Substitutions at a Nanobody Interface with a Bacterial Short-Chain Dehydrogenase

The target is a short-chain dehydrogenase from a Verrucomicrobiota bacterium, possibly one domain of the full protein. Such enzymes typically use NAD(H) or NADP(H) as cofactor.

Target sequence: MKIEGCSALITGASAGIGREFARQLATRARTLVLVARREQRLNELRDELRNRNAHLSVHARVVDLCDKSQIDELVRWLEENKINIDFLINNAGPHC

The binder is a nanobody, a single antibody domain that reaches its target mainly through three loops, CDR1 to CDR3. Residues are numbered sequentially along each chain.

Starting binder sequence: QVQLQESGGGLVQAGGSLRLSCVASGRIFDDHRTVWFRQAPGKERKFVAAILLDIKIYAESVKGRFTISRDNAKNTVHLQMNSLKPEDTAVYYCHSQNVRSFAGYWGKGTQVTVSS

The two are predicted to dock like this:
């Protein structure tokens, strides 16, 4: 198992440990799917990471992980975009 | 099935050092993320340090003083804590999660007490 060229999904990505994992993966991964509830912070991170690595496919997905229908929509979106996640890095807080 | 056990806590004077260990009962390969958290009485559990493969992440309050490491042969993650301060006093917990699932495992915690 290796980080280079991986596809990672990071929950809680807009702050804290999730944001730091996203930053450290951005120069090594092929694809990052950033998941959080705060749209503005998430979009700022996506743009930051695109600037660090022009070859990175980075996606910001605003999802409330306490809402099953939003989780189902996220899963469908991954399938439609043919994204196969190698690393699931779960940093979402306990508020659900 | 993985179970985690922390050890290495205790009472130490400020400026001292402790080395915590988190030992897994099942096999943990490079495909697990391990995180140290700490919880002081009456406060929420807070992130301390994390390791996944060669990625190491530290809370700002412990950078330069704490070092996380993994010994795969012994199924053990360590937290070396140097230059300890009274505010480092807490119960320290390890948490490990396979990066291919949402399933995670918690240890029972080990007490660290730093006296002034």
């Amino acid at each position: 198992m290796k980080i280079e060229g991986c596809s990672a999904l990071i929950t809680g990505a807009s702050a804290g440990i999730g944001r730091e994992f996203a930053r450290q993966l951005a120069t090594r991964a092929r694809t990052l799917v950033l998941v959080a509830r705060r749209e503005q912070r998430l979009n700022e991170l996506r743009d930051e990471l695109r600037n660090r690595n022009a070859h990175l496919s980075v996606h910001a997905r605003v999802v409330d992980l306490c809402d099953k229908s939003q989780i189902d929509e996220l899963v469908r979106w991954l399938e439609e975009n043919k994204i196969n996640i190698d690393f699931l890095i779960n940093n979402a807080g306990p508020h659900c | 099935q993985v179970q985690l056990q922390e050890s290495g806590g205790g009472l130490v004077q400020a400026g001292g050092s402790l080395r915590l260990s988190c030992v897994a009962s099942g096999r943990i390969f490079d495909d697990h993320r391990t995180v140290w958290f700490r919880q002081a009485p009456g406060k929420e559990r807070k992130f301390v340090a994390a390791i996944l493969l060669d990625i190491k992440i530290y809370a700002e309050s412990v950078k330069g003083r704490f070092t996380i490491s993994r010994d795969n042969a012994k199924n053990t993650v360590h937290l070396q804590m140097n230059s300890l301060k009274p505010e480092d006093t807490a119960v320290y917990y390890c948490h490990s999660q396979n990066v291919r699932s949402f399933a995670g495992y918690w240890g029972k915690g080990t007490q660290v007490t730093v006296s002034s």

All structures and effects described here are computed, resting on a structure prediction model's assessment of the interface rather than on measurement.

In the starting model, the nanobody covered a largely greasy patch of the target: helix residues I17, E20, F21, Q24 and L25, strand residues F87 to N90, and nearby loops. CDR2 supplied the core. Its L52, L53, I55 and I57 lay against F21 and its neighbours, while D54 formed a salt bridge with target R28. In CDR1, D31 lay against M1, and R33 touched F21 and hydrogen-bonded to N91 and the backbone of N90. In CDR3, V99 paired backbone to backbone with L88, R100 met M1, and F102 covered L88 and N90. Framework residue F47 rested on I17.

1. The L52V, I55P, N98T mutant showed far weaker predicted binding to the target, and the parent sequence was retained. In the parent, L52 contacted F21, F87 and I89 on the target, I55 filled a pocket among I3, F21, Q24 and L25, and N98 only brushed L88. The mutant's placement was too uncertain for its new contacts to be read. Proline's rigid ring may be a poor stand-in for isoleucine's flexible chain, but the three substitutions were not separated.

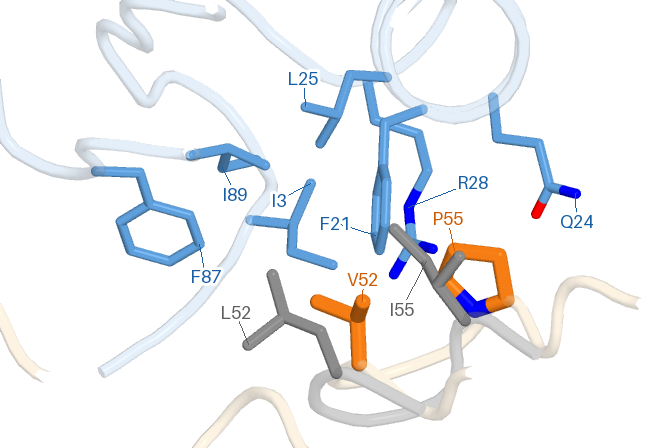
The substitutions I55P and L52V, laid onto the earlier design's pose near target residues I3, F21, Q24, L25, R28, F87 and I89; old side chains are gray, new ones orange and target residues blue. Dashes in these pictures mark polar contacts in a single prediction; only those that persist from model to model count as bonds in the text.

2. When D54Y and I55H were introduced into the parent sequence, predicted binding to the target declined greatly; the parent stayed in place. D54 had held target R28 through a salt bridge, whereas Y54 found no lasting partner. H55 kept I3, Q24 and L25 but lost F21. Elsewhere, R33 gained I89, while L52 lost I89 and V99 lost M1. A likely contributor is that neutral tyrosine cannot replace aspartate's negative charge opposite R28.

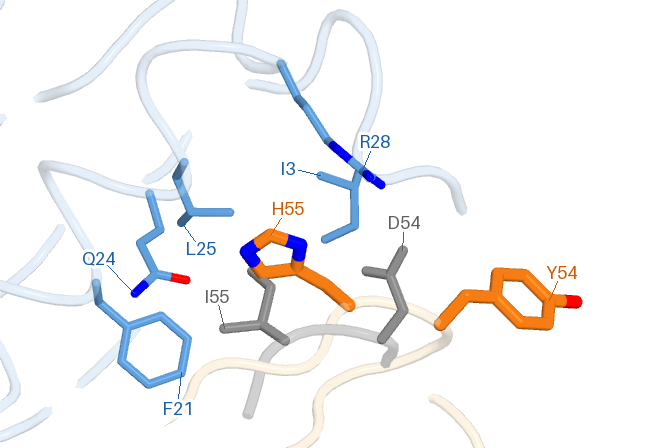
The substitutions I55H and D54Y beside target residues I3, F21, Q24, L25 and R28.

3. Per the model, binding after I57N, Q97I and V99H, relative to the parent sequence, moved sharply downward, so the parent was kept. In CDR2, N57 exchanged I57's contact with E20 for one with I17 and a hydrogen bond to Q24, while still touching F21. In CDR3, I97 grazed only N90, and H99 lost both V99's firm contacts with M1 and F87 and its backbone pairing with L88. That lost pairing may have outweighed the new polar contact at Q24.

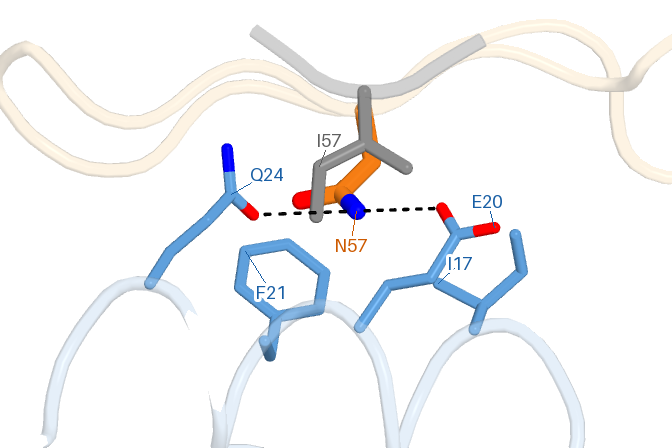
The substitution I57N beside target residues I17, E20, F21 and Q24.

4. The D54E, Q97P, V99Y mutant showed far weaker predicted binding to the target and was not carried forward. The parent's D54 bridged to R28, Q97 lightly touched L88 and N90, and V99 joined M1 and F87 while pairing with L88's backbone. None of the replacements could be placed reliably. Proline's restricted backbone may have disturbed CDR3, though the model leaves this unresolved, and no single substitution can be blamed.

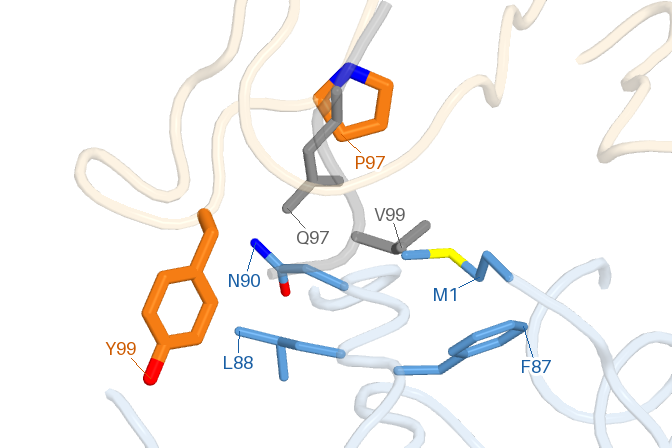
The substitutions V99Y and Q97P, laid onto the earlier design's pose near target residues M1, F87, L88 and N90.

5. When H32W, R33K and N98Y were introduced into the parent sequence, predicted binding to the target improved, and this mutant became the new parent. K33 reproduced R33's contact with F21 and its hydrogen bonds to N91 and the backbone of N90. W32, like H32, had no lasting target contact, and Y98 merely brushed M1 where N98 had brushed L88. Lysine evidently preserved the polar anchor, but these contacts do not explain the gain or show which substitution supplied it.

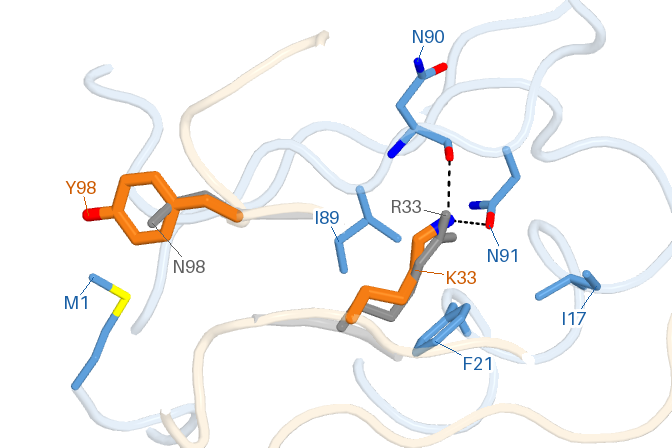
The substitutions R33K and N98Y near target residues M1, I17, F21, I89, N90 and N91.

6. Per the model, binding after L52T and R100I, relative to the parent sequence, moved sharply downward, and the parent was retained. T52 still met F21 but lost L52's contact with I89. I100 gained L88, in place of R100's light touches on M1 and D86, and F102 gained N90. V99, however, lost both F87 and its backbone pairing with L88. Threonine's smaller, more polar side chain probably covers this greasy surface less well than leucine's.

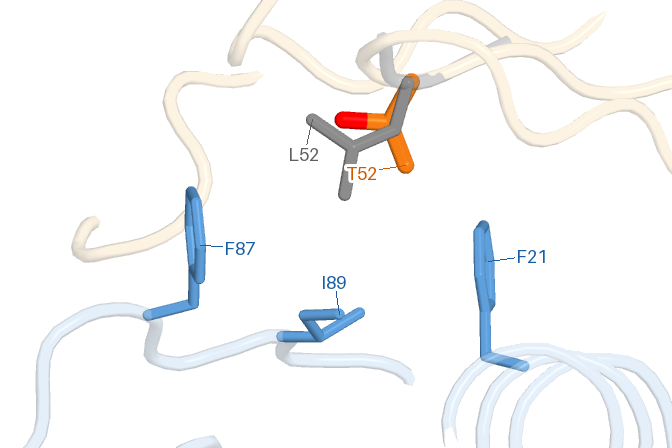
The substitution L52T beside target residues F21, F87 and I89.

7. The D54W, I55Q mutant showed far weaker predicted binding to the target, leaving the parent sequence unchanged. D54's salt bridge with R28 and I55's contacts with I3, F21, Q24 and L25 were both at stake, but the mutant's pose was too uncertain to say what replaced them. Tryptophan has no negative charge with which to answer R28, a plausible part of the loss; I55Q may also have contributed.

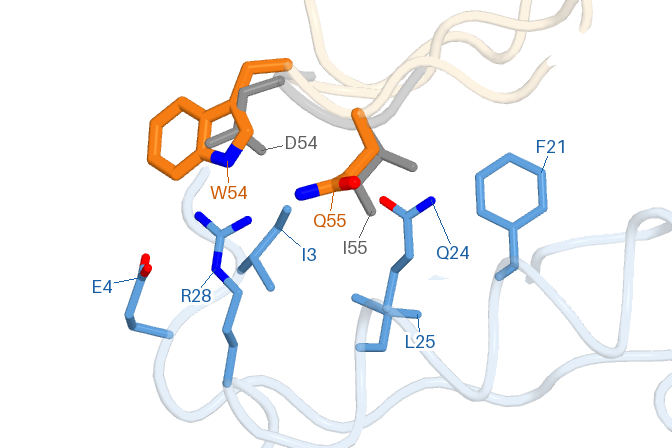
The substitutions I55Q and D54W, laid onto the earlier design's pose near target residues I3, E4, F21, Q24, L25 and R28.

8. When I57T and Y98I were introduced into the parent sequence, predicted binding to the target declined greatly, and the parent was kept. T57 held on to E20 but gave up F21, both of which I57 had touched. I98 lost even the slight contact Y98 had made with M1, while F102 gained N90. The shorter, more polar threonine may have left F21 less well covered, although the pair does not isolate its effect.

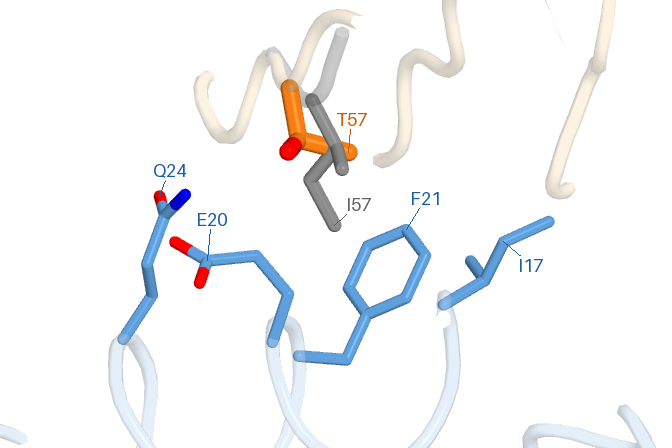
The substitution I57T beside target residues I17, E20, F21 and Q24.

9. Per the model, binding after K56T, V99T and F102W, relative to the parent sequence, moved neither up nor down to any meaningful degree; the parent remained in use. T56's backbone hydrogen-bonded to Q24, which K56 had only grazed. T99 lost M1 but kept F87 and the backbone pairing with L88. W102 retained L88 and added T11 and N90, consistent with its larger aromatic surface. These gains and the loss may have offset one another.

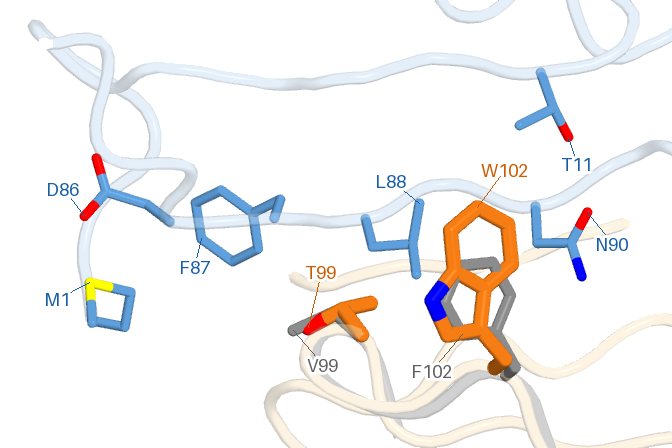
The substitutions V99T and F102W near target residues M1, T11, D86, F87, L88 and N90.

10. The D31M, Q97T, Y98I mutant showed reduced predicted binding to the target, and the parent sequence was retained. M31 only grazed M1, against which D31 had rested more firmly. T97 lost Q97's faint contact with N90, and I98 lost Y98's with M1; K33 gained I89. Loss of tyrosine's aromatic ring may have mattered, but the contacts involved were slight and the three effects remain entangled.

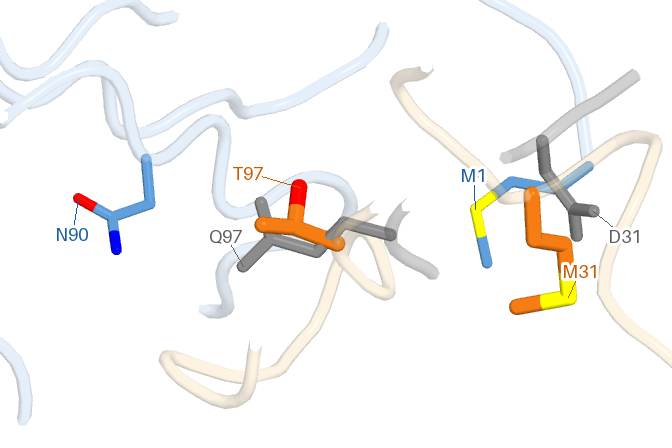
The substitutions D31M and Q97T near target residues M1 and N90.

11. When K33R, L53G and Y98N were introduced into the parent sequence, predicted binding to the target declined, and the parent was kept. R33 preserved all of K33's listed contacts: F21, N91 and the backbone of N90. G53 gave up I3 and F87 for a faint touch on M1, and N98 lost Y98's brush with M1. L52 gained M1 and R100 gained F87. Glycine's lack of a side chain offers a plausible reason for the decline.

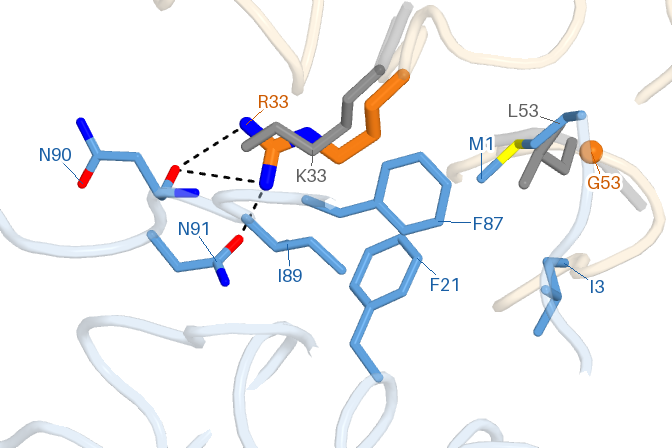
The substitutions K33R and L53G near target residues M1, I3, F21, F87, I89, N90 and N91.

12. Per the model, binding after L53V and I55T, relative to the parent sequence, moved downward, so the parent stayed. V53 still reached I3 and F87, and L52 gained F87. T55, by contrast, kept F21 and Q24 but lost I3 and L25. Its smaller, more polar side chain may fill I55's greasy pocket less completely, though valine's reduced bulk could also have counted.

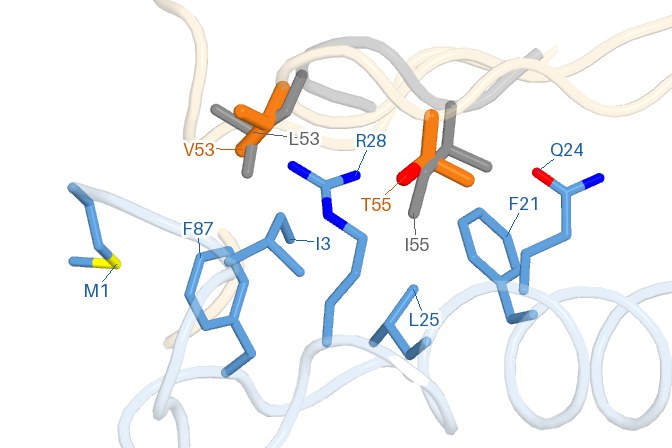
The substitutions I55T and L53V near target residues M1, I3, F21, Q24, L25, R28 and F87.

13. The L53F, G104Q mutant showed improved predicted binding to the target and became the new parent sequence. F53, in CDR2, kept L53's contacts with I3 and F87. Residue 104, late in CDR3, had no lasting target contact either as glycine or as glutamine. Phenylalanine's larger aromatic surface may suit the greasy I3 and F87, but G104Q was present too and its share is unknown.

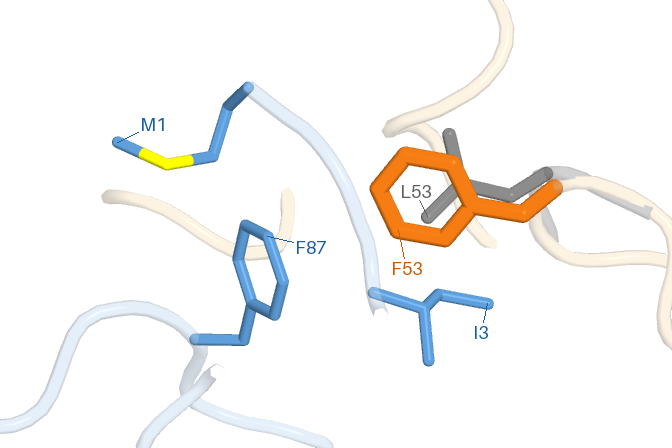
The substitution L53F beside target residues M1, I3 and F87.

14. When Q97H and R100Y were introduced into the parent sequence, predicted binding to the target declined, and the parent was retained. H97 gained contact with N90 and hydrogen bonds to the backbones of L88 and N90, where Q97 had only grazed N90. Y100 settled on F87 but lost R100's light touches on M1 and D86. The added contacts do not explain the decline; losing arginine's positive charge near acidic D86 is one possible cost.

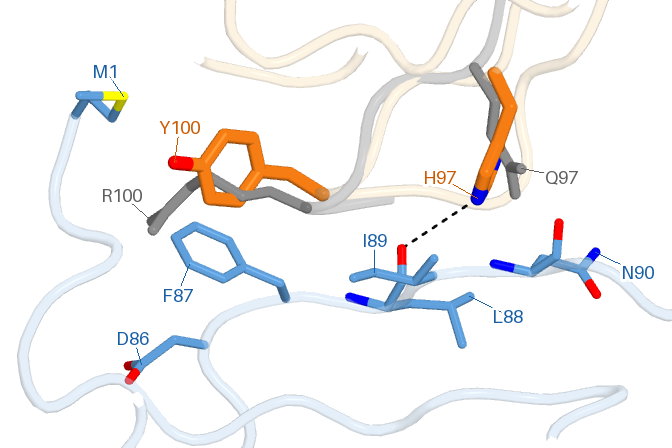
The substitutions Q97H and R100Y near target residues M1, D86, F87, L88, I89 and N90.

15. Per the model, binding after D31L and S101G, relative to the parent sequence, moved upward, and the mutant became the new parent. D31 had no lasting target contact in this parent, whereas L31 lay against M1. G101 kept S101's faint touch on L88, and K56's backbone gained a hydrogen bond to Q24. Greasy leucine probably suits M1 better than charged aspartate, although S101G was not tested apart.

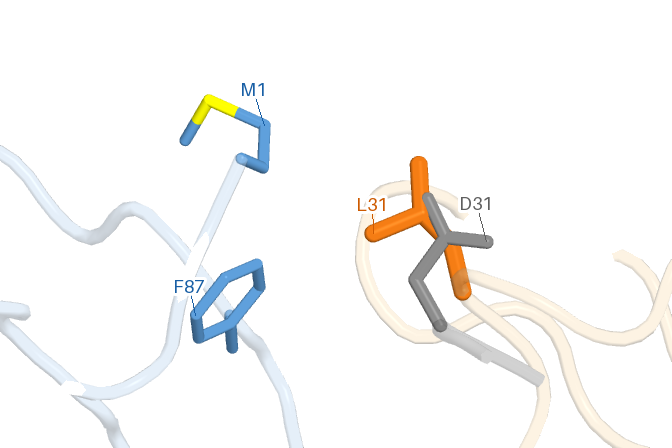
The substitution D31L beside target residues M1 and F87.

16. The I57M, Y98E, V99I mutant showed far weaker predicted binding to the target, and the parent sequence was kept. M57 still met E20 and F21, E98 still brushed L88, and I99 preserved both F87 and the backbone pairing with L88. The only listed loss was the hydrogen bond from K56's backbone to Q24. That seems too little to account for so large a decline, which the contacts leave unexplained.

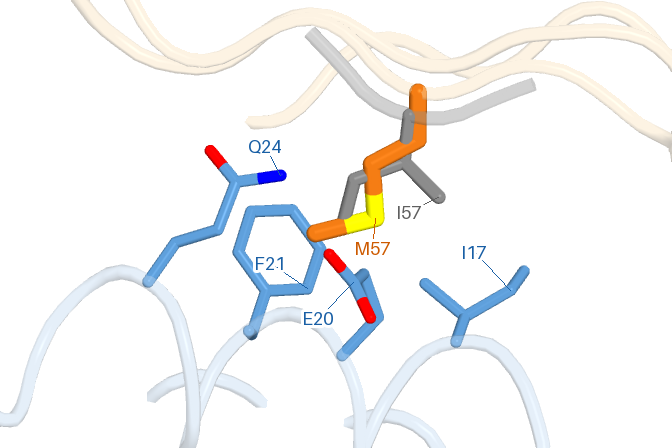
The substitution I57M beside target residues I17, E20, F21 and Q24.

17. When K33Q and D54E were introduced into the parent sequence, predicted binding to the target declined, and the parent was retained. Q33 kept F21 and N91 but lost K33's hydrogen bond to the backbone of N90, a bond that Q97 now made instead. E54 still bridged to R28 but also came close to target E4. Repulsion between these two negative charges may have contributed, alongside the changes at position 33.

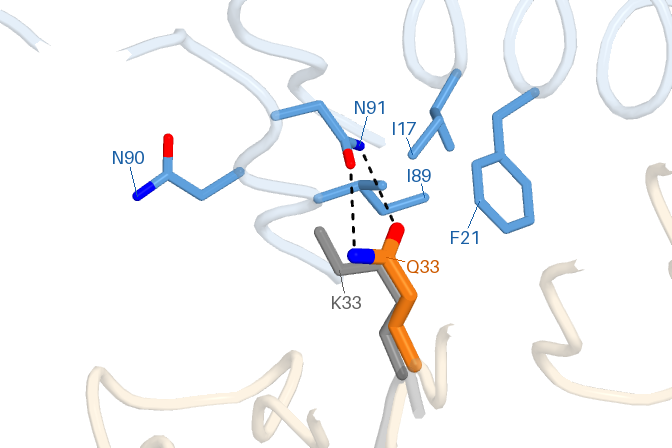
The substitution K33Q beside target residues I17, F21, I89, N90 and N91.

The best design overall was therefore the D31L, S101G mutant, which also carried H32W, R33K, N98Y, L53F and G104Q. Its predicted binding was far better than that of the starting design, and its modelled interface was confident.

Final binder sequence: QVQLQESGGGLVQAGGSLRLSCVASGRIFDLWKTVWFRQAPGKERKFVAAILFDIKIYAESVKGRFTISRDNAKNTVHLQMNSLKPEDTAVYYCHSQYVRGFAQYWGKGTQVTVSS

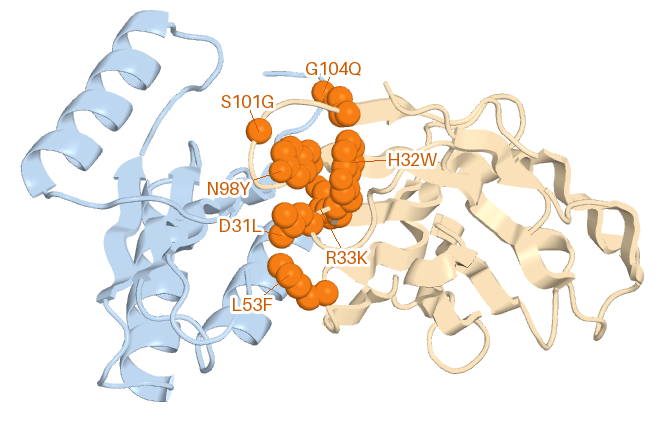
The whole final complex, with the target in pale blue, the binder in pale orange and the side chains that differ from the start as orange spheres.

What this target wants from a binder, as far as the predictions favor anything, is a greasy CDR2 surface with a few well-placed polar anchors. Positions 52, 55 and 57 carry its centre, against F21 and its neighbours. Leucine at 52 and isoleucine at 55 and 57 were favored; smaller or more polar replacements fared worse, always in company with other substitutions. Methionine at 57 also came with a decline, despite keeping its contacts. Position 53 favors bulk facing I3 and F87, with phenylalanine the best supported.

Position 54 favors aspartate for R28. Tyrosine and tryptophan lack the charge, and glutamate, though able to form the bridge, appeared only in weaker mutants. Position 33 favors lysine for N91 and the backbone of N90; arginine can make the same contacts. At position 31, leucine is favored against M1.

In CDR3, the backbone pairing of residue 99 with L88 is worth preserving: valine does so, and threonine was tolerated in a neutral combination. Arginine at 100 and tyrosine at 98 are also favored, though the reasons are less clear. An aromatic residue at 102 covers L88, and tryptophan brought no net gain over phenylalanine. The designs to avoid are those that thin the greasy core, remove the charge facing R28 or disturb the L88 pairing. New contacts alone do not ensure stronger predicted binding.